Q: What surface does this nanobody cover on its target, a type II RelE/ParE family toxin from Streptomyces?

Target: MSDLDWSWEYEPDEAHVTTGLAVSVIAEAEQVLADLVELAAMGVDPTTTGRGPADGGVRRIDLPSGGWMYVLPIPRRRTLYVTAVMPPFHLL

Starting nanobody: EVQLVESGGGLVKPGGSLRLSCAASGFLVRDNMMFWFRQAPGKEREFVSAIGQRANTAYADSVKGRFTISRDNAKNSLYLQMNSLRAEDTAVYYCVTRERRGGIKISYWGQGTLVTVSS

The two are predicted to dock like this:
């Protein structure tokens, strides 16, 4: 269980990905990322979550509020890399 | 103490429906990611569905469009609506959550409820 723990990181860094986003959008994205980490820890393959290429690439993950994010799972590192977060229309 | 008690299993014909329930105590369903897993005889445990704190959901491909996970925070309960049941859905279904204990997270499992899909 603990040997299979995953984590998530902003790529290239937090400022690059989150600048200009409302705090509520960032909080929502980070809660969904925590959930994805829990799914991976329970053995759900993160390279098949959301929408994206069958051969493993960037995944589009919808947010409950209507936004979405792009996440790159790297199994060798047990890390989800968040490359972009897009807010819903009403928060633009 | 964390407790999870599943109910609602039974015998159902192919194409039928069942609704599973999981009563939780010792923690709040609204504060935790909740899971359904299943285990058919002679097979490993298999992920079925999950619901996160923001009510965001995930489903195994084999159940998408047929199963719906939900929760009732006031009743501290988790549900799985299973429609269009098939023989391959026959399994013991488990309600699961994870809680931090010391420096690690631990999985807590209910006793399970048996679902049998047969003619």
């Amino acid at each position: 269980m603990s040997d299979l723990d995953w984590s998530w990181e902003y790529e290239p860094d937090e400022a690059h990905v989150t600048t200009g986003l409302a705090v509520s959008v960032i909080a929502e994205a980070e809660q969904v990322l925590a959930d994805l980490v829990e799914l991976a820890a329970m053995g759900v393959d993160p390279t098949t979550t959301g929408r994206g290429p069958a051969d493993g690439g960037v995944r589009r993950i919808d947010l409950p509020s209507g936004g979405w994010m792009y996440v790159l799972p790297i199994p060798r590192r047990r890390t989800l890399y968040v490359t972009a977060v897009m807010p819903p229309f009403h928060l633009l | 103490e964390v407790q999870l008690v599943e109910s609602g299993g039974g015998l159902v014909k192919p194409g039928g429906s069942l609704r599973l329930s999981c009563a939780a105590s010792g923690f709040l369903v609204r504060d935790n990611m909740m899971f359904w897993f299943r285990q058919a005889p002679g097979k490993e445990r298999e992920f079925v569905s999950a619901i996160g704190q923001r009510a965001n959901t995930a489903y195994a491909d084999s159940v998408k469009g047929r199963f719906t996970i939900s929760r009732d925070n006031a009743k501290n309960s988790l549900y799985l609506q299973m429609n269009s049941l098939r023989a391959e859905d026959t399994a013991v279904y488990y309600c699961v959550t994870r809680e931090r204990r010391g420096g690690i997270k631990i999985s807590y499992w209910g006793q399970g409820t048996l679902v049998t899909v047969s003619s």

A: It covers a helical face bearing the target's Q31, acidic D35 and E38, and hydrophobic L39 and M42, along with loop residues such as D5 and V44. The binder meets it with all three CDR loops and two framework phenylalanines. Every structure and outcome here is a computed prediction, with nothing measured. Numbering runs sequentially along each chain, without an antibody scheme. Each trial is compared with the current lead, initially the starting nanobody.

Q: What does S107L do in CDR3?

A: It ranks worse. Leucine rests against target M42, which serine only grazes, while binder Q53 loses contact with target Q31. The extra hydrophobic contact apparently does not repay the cost of fitting leucine here.

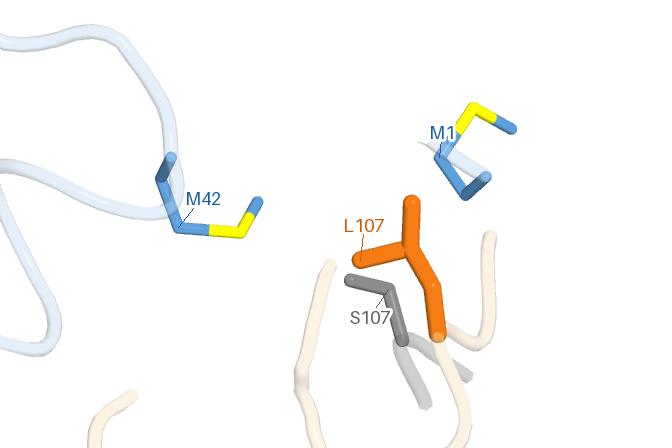
S107L near target M1 and M42, with the old side chain gray, the new one orange and target residues blue. The close-ups each come from a single predicted structure, whose polar contacts are dashed; the description keeps to bonds found in a majority of the models.

Q: And R98L with I104H, also in CDR3?

A: The pair ranks worse. Leucine keeps arginine's contact with target M42 but loses its salt bridges to target D5 and E38, and histidine gives up isoleucine's contact with target S2. Binder R100 replaces binder K105 in pairing with E38. Lost charge pairing is a plausible cause, though neither edit is isolated.

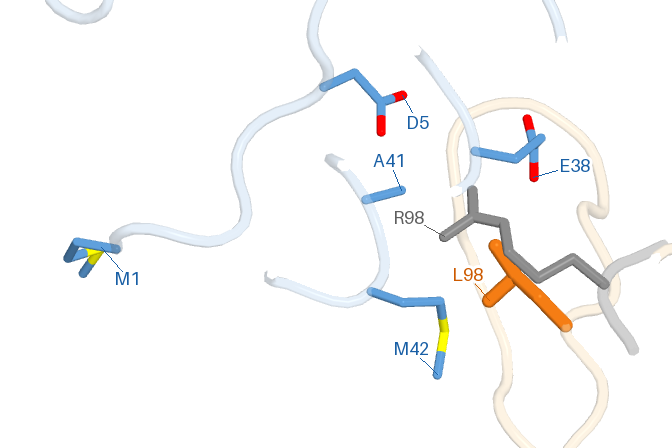
R98L with target M1, D5, E38, A41 and M42.

Q: How about G52L in CDR2 with V96L in CDR3?

A: This also ranks worse. Glycine only brushes target D35, whereas leucine presses against both D35 and L39. Binder position 96 stays at the fringe of target M42. The pose shifts, and binder F35, F47 and Q53 lose contact with target E38, L39 and Q31, respectively, suggesting that added bulk disturbs the fit.

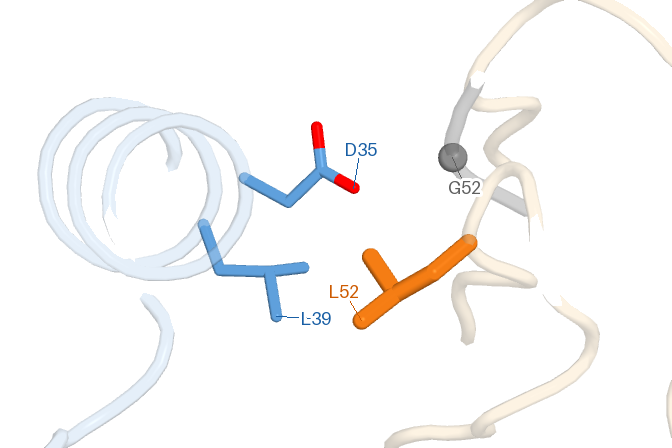
G52L beside target D35 and L39.

Q: What comes of Q53P in CDR2 with K105G in CDR3?

A: The ranking is about the same. Proline leaves target Q31 and skims D35, while glycine trades lysine's salt bridge with target E38 for a backbone hydrogen bond to D5. Binder R54 loses target E28, and binder N56 its hydrogen bond to D35. New contacts may compensate: binder R100 pairs with E38, and binder S107 settles against target M42.

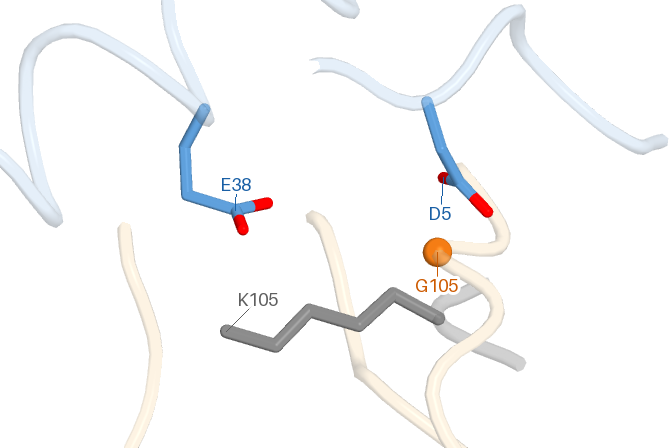
K105G with target D5 and E38.

Q: What about R98Y?

A: It ranks far worse. No reliable pose emerges, so tyrosine's contacts are unknown. A neutral ring cannot reproduce arginine's salt bridges to target D5 and E38, which may explain the drop.

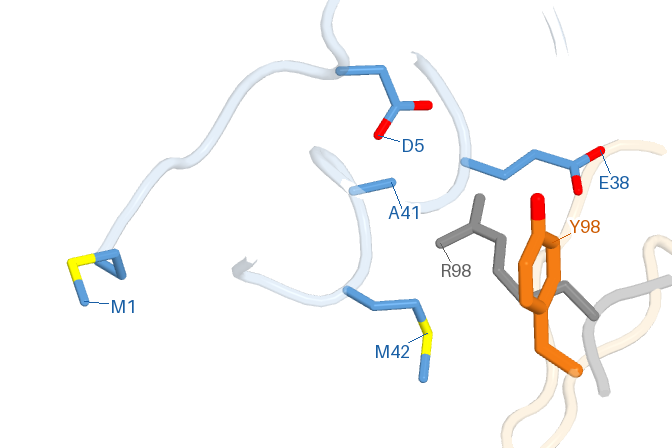
R98Y among target M1, D5, E38, A41 and M42.

Q: How do V96T and K105N fare together?

A: They rank worse. Threonine, like valine, hardly reaches target M42. Asparagine exchanges lysine's salt bridge with target E38 for a hydrogen bond to D5. Binder Q53, R54 and R98 also lose some packing, which suggests a looser interface without showing which edit is responsible.

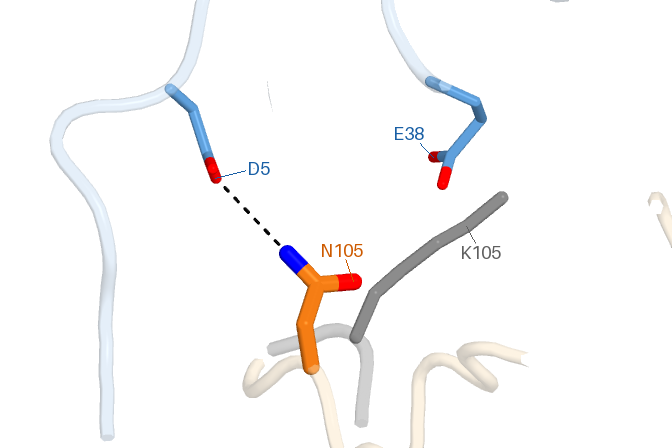
K105N near target D5 and E38.

Q: And R98L with S107N?

A: That design ranks worse than the current lead. Leucine lies against target E38 and M42, and asparagine contacts M42 more fully than serine does. However, the salt bridges from binder positions 98 and 105 vanish, as does binder F35's contact with E38. Binder R100 pairs with target D5 and E38, apparently an incomplete substitute.

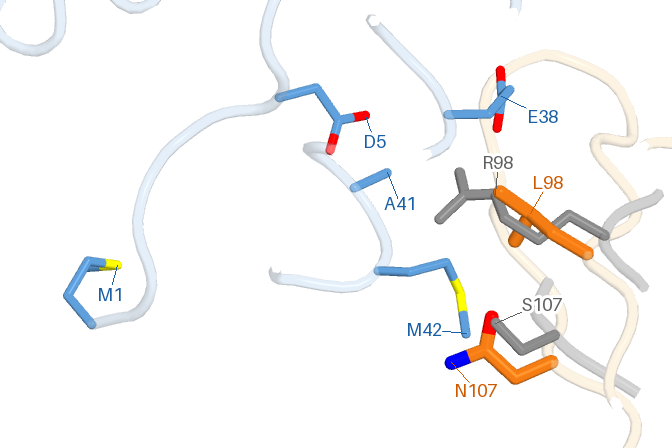
R98L and S107N with target M1, D5, E38, A41 and M42.

Q: What does S107N do alone?

A: It ranks about level. Asparagine again sits against target M42, although binder R98 loses its salt bridge to target D5. This points to R98L as the likely liability in the previous pair, and suggests that R98 offers more than its link to D5.

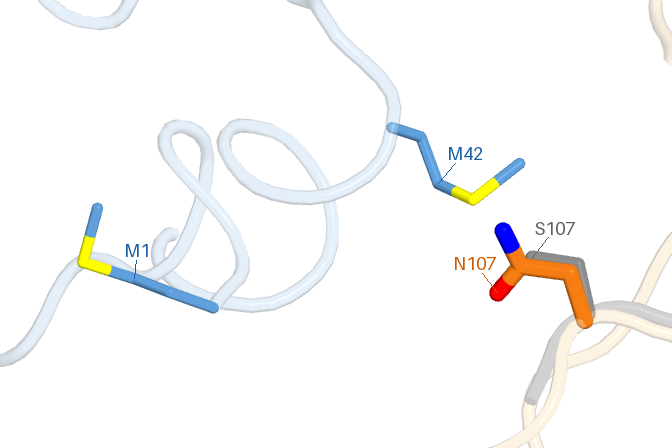
S107N beside target M1 and M42.

Q: What happens with K105L?

A: The design ranks far worse. Lysine lies along target E38 and pairs with its charge, whereas the leucine variant cannot be placed with confidence. A branched hydrophobic group may be a poor match for this acidic patch.

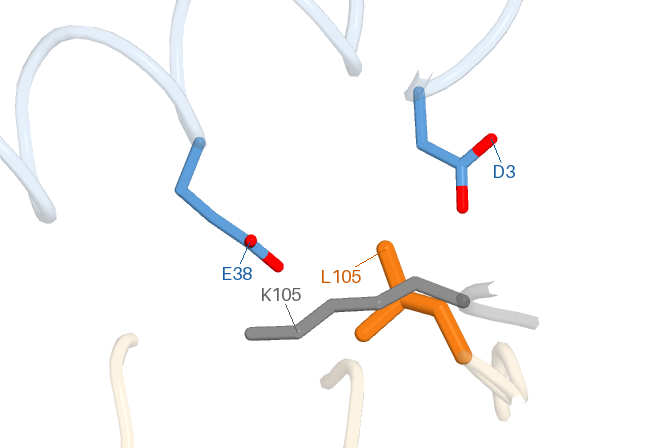
K105L near target D3 and E38.

Q: And R98H with K105N?

A: Together they rank far worse. Both original side chains form salt bridges with target E38, and the new pose is too uncertain to read. Histidine is mostly uncharged at neutral pH, so losing both positive charges is a plausible cause.

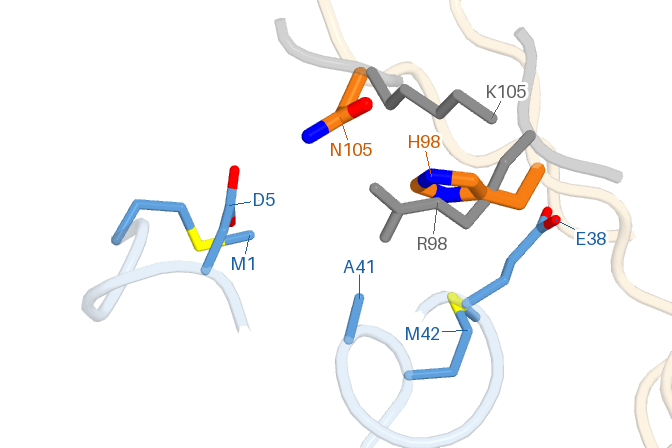
R98H and K105N with target M1, D5, E38, A41 and M42.

Q: How does G52N compare?

A: It ranks much the same. Asparagine turns glycine's glancing contact with target D35 into packing and a hydrogen bond, and binder R54 gains a hydrogen bond to target Q31. Packing lost by binder F35, Q53 and R54 may cancel those gains.

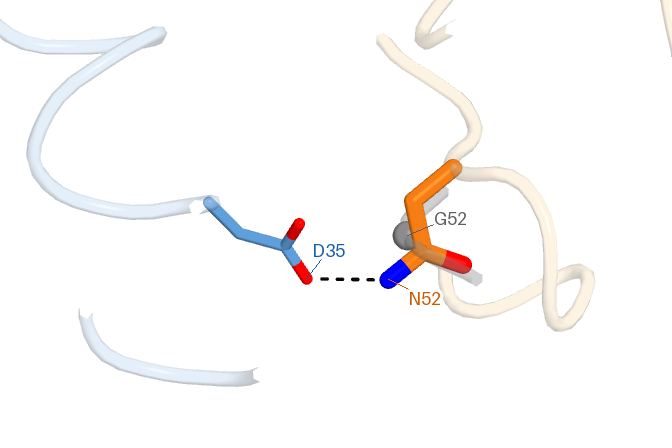
G52N beside target D35.

Q: What about R54K in CDR2?

A: The ranking holds steady. Lysine keeps the positive charge and the contact with target Q31 but no longer reaches target E28, so that contact seems dispensable.

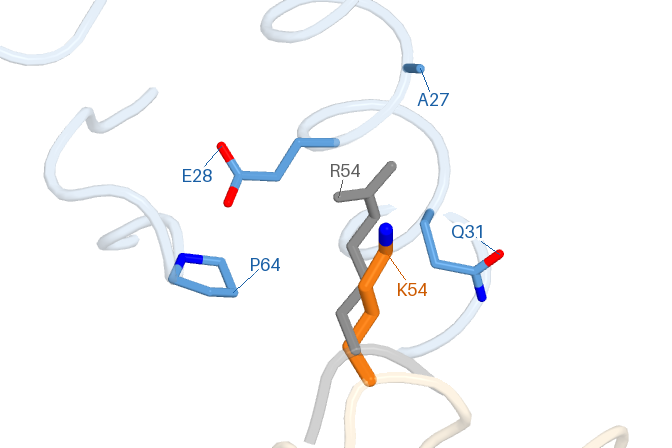
R54K with target A27, E28, Q31 and P64.

Q: And A58L, further along CDR2?

A: It roughly ties with the current lead. Leucine meets target L39 just as alanine does, while binder R98 loses its packing against target E38. The larger side chain finds no new partner.

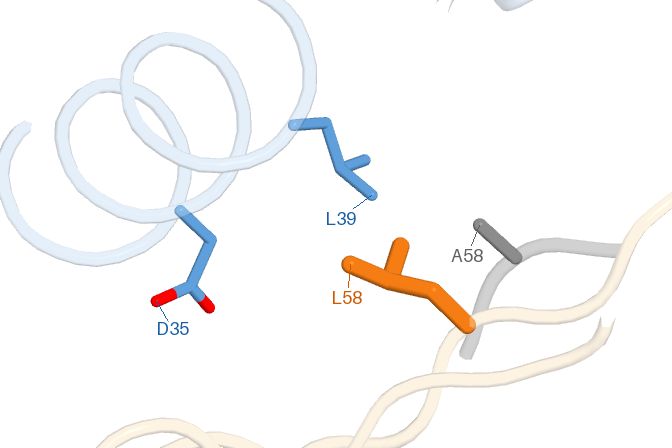
A58L near target D35 and L39.

Q: What follows from A58V with S107W?

A: This combination ranks far worse. Alanine touches target L39 and serine grazes M42, but the variant has no dependable pose to compare. Since leucine is tolerated at binder position 58 and unfavorable at 107, bulky tryptophan is the likelier culprit, though that remains an inference.

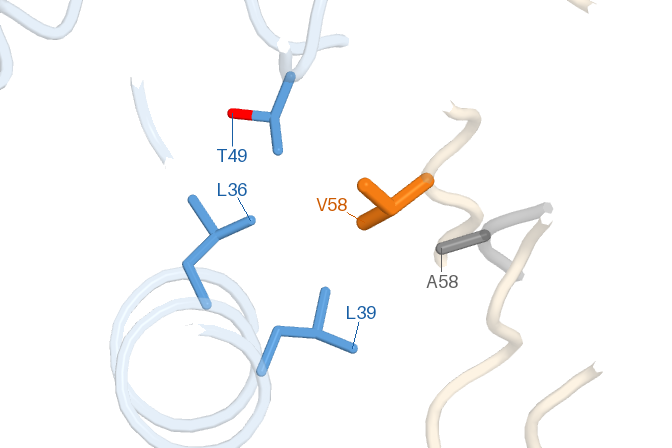
A58V with target L36, L39 and T49.

Q: How does K105A fare?

A: Its rank is essentially unchanged. Alanine makes no lasting target contact, but binder R100 takes over the salt bridge to target E38, as in the glycine variant. Lost charge alone therefore seems insufficient to explain K105L, and the replacement's size and character probably matter.

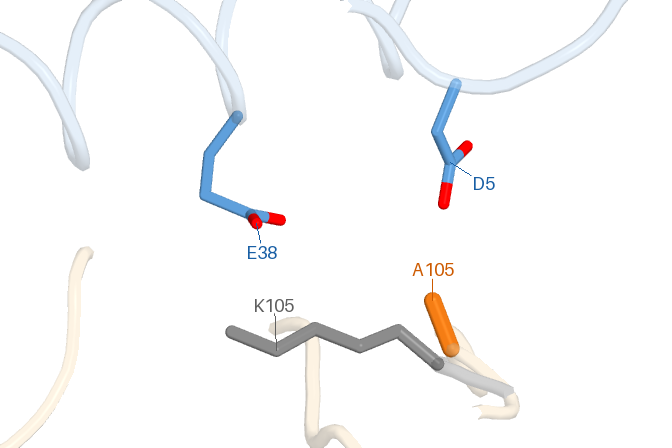
K105A near target D5 and E38.

Q: What about R54D with I104Y?

A: They rank about the same, so the starting nanobody remains the current lead. Aspartate keeps arginine's contact with target Q31 but not E28, tyrosine loses isoleucine's contact with target S2, and binder N56 loses its hydrogen bond to target D35. Even charge reversal at binder position 54 is tolerated in this pair.

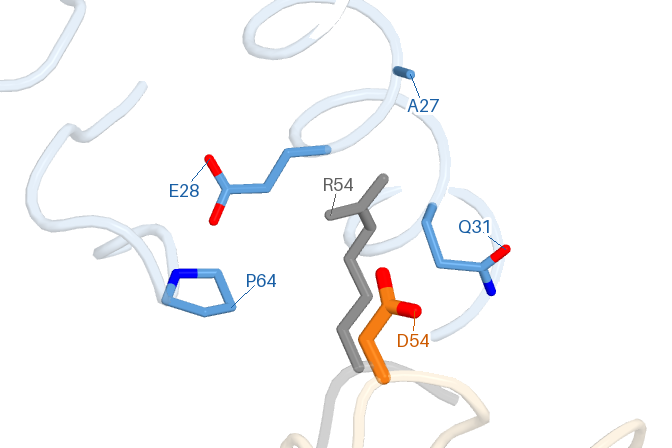
R54D with target A27, E28, Q31 and P64.

Q: And Q53P with R54G?

A: This pair ranks better, and both edits enter the current lead. Glutamine and arginine lean on target Q31, with arginine also reaching E28. Their replacements only brush Q31, and proline skims target D35 too. The contacts do not explain the gain. Rigid proline beside flexible glycine may suit the CDR2 turn, but neither edit is tried alone.

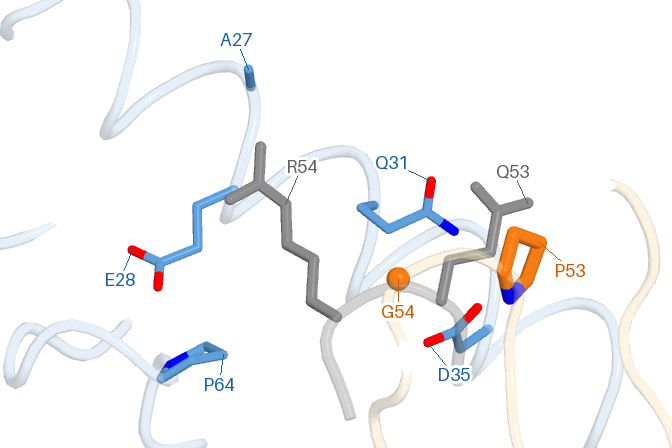
R54G and Q53P with target A27, E28, Q31, D35 and P64.

Q: From that design, what does M33R do in CDR1?

A: It ranks far worse. Methionine nestles against target D35, E38 and L39, while arginine yields no trustworthy pose. Despite the nearby acids, this spot may need a flexible nonpolar chain and leave little room for a bulky charged group.

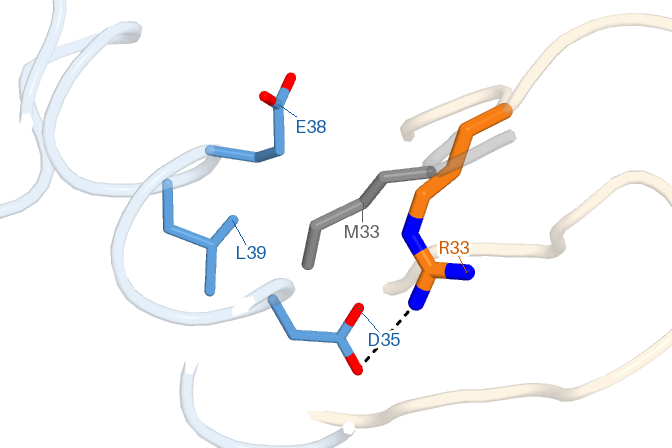
M33R among target D35, E38 and L39.

Q: What does A58Y do?

A: It ranks far better and joins the current lead. Alanine contacts only target L39. Tyrosine keeps that contact, extends across target D35 and hydrogen-bonds to it, while binder S107 closes against target M42. A ring with a polar tip seems to suit the adjoining hydrophobic and acidic surfaces in a way leucine cannot, although the leucine trial lacks the edits at 53 and 54.

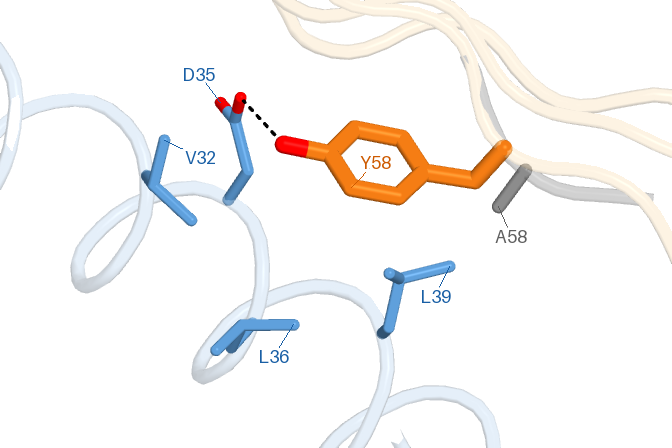
A58Y with target V32, D35, L36 and L39.

Q: Which design ranks best overall?

A: The one carrying Q53P, R54G and A58Y. It ranks far better than the start, and its interface is predicted with confidence.

Its sequence is: EVQLVESGGGLVKPGGSLRLSCAASGFLVRDNMMFWFRQAPGKEREFVSAIGPGANTYYADSVKGRFTISRDNAKNSLYLQMNSLRAEDTAVYYCVTRERRGGIKISYWGQGTLVTVSS

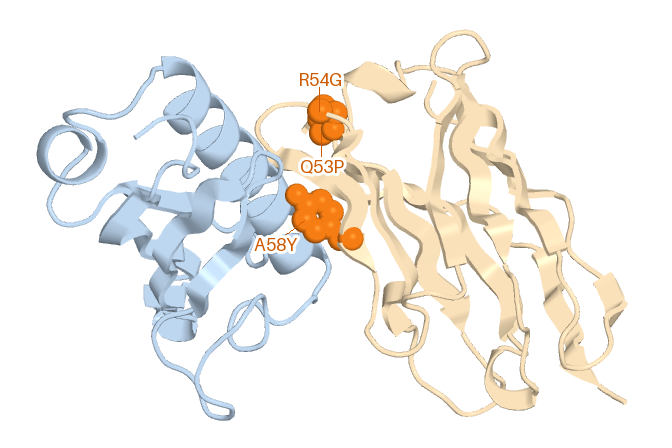
The whole complex, with the target pale blue, the binder pale orange and the Q53P, R54G and A58Y sites as orange spheres.

Q: What does this target want from a binder?

A: The predictions favor nonpolar cover over target L39 and M42, with polar partners for the surrounding acids. Binder M33, F35, F37, F47 and W109 supply that cover, although only M33 is probed by an edit. They also favor tyrosine at binder position 58, spanning target D35 and L39, and arginine at binder position 98, pairing with target D5 and E38.

Elsewhere on the binder, proline and glycine are favored together at 53 and 54. Position 105 accepts lysine or a very small residue, 107 serine or asparagine, and 52 glycine or asparagine. The predictions argue against replacing R98, putting arginine at 33, or adding hydrophobic bulk at 105, at 107, or at 52 and 96 together.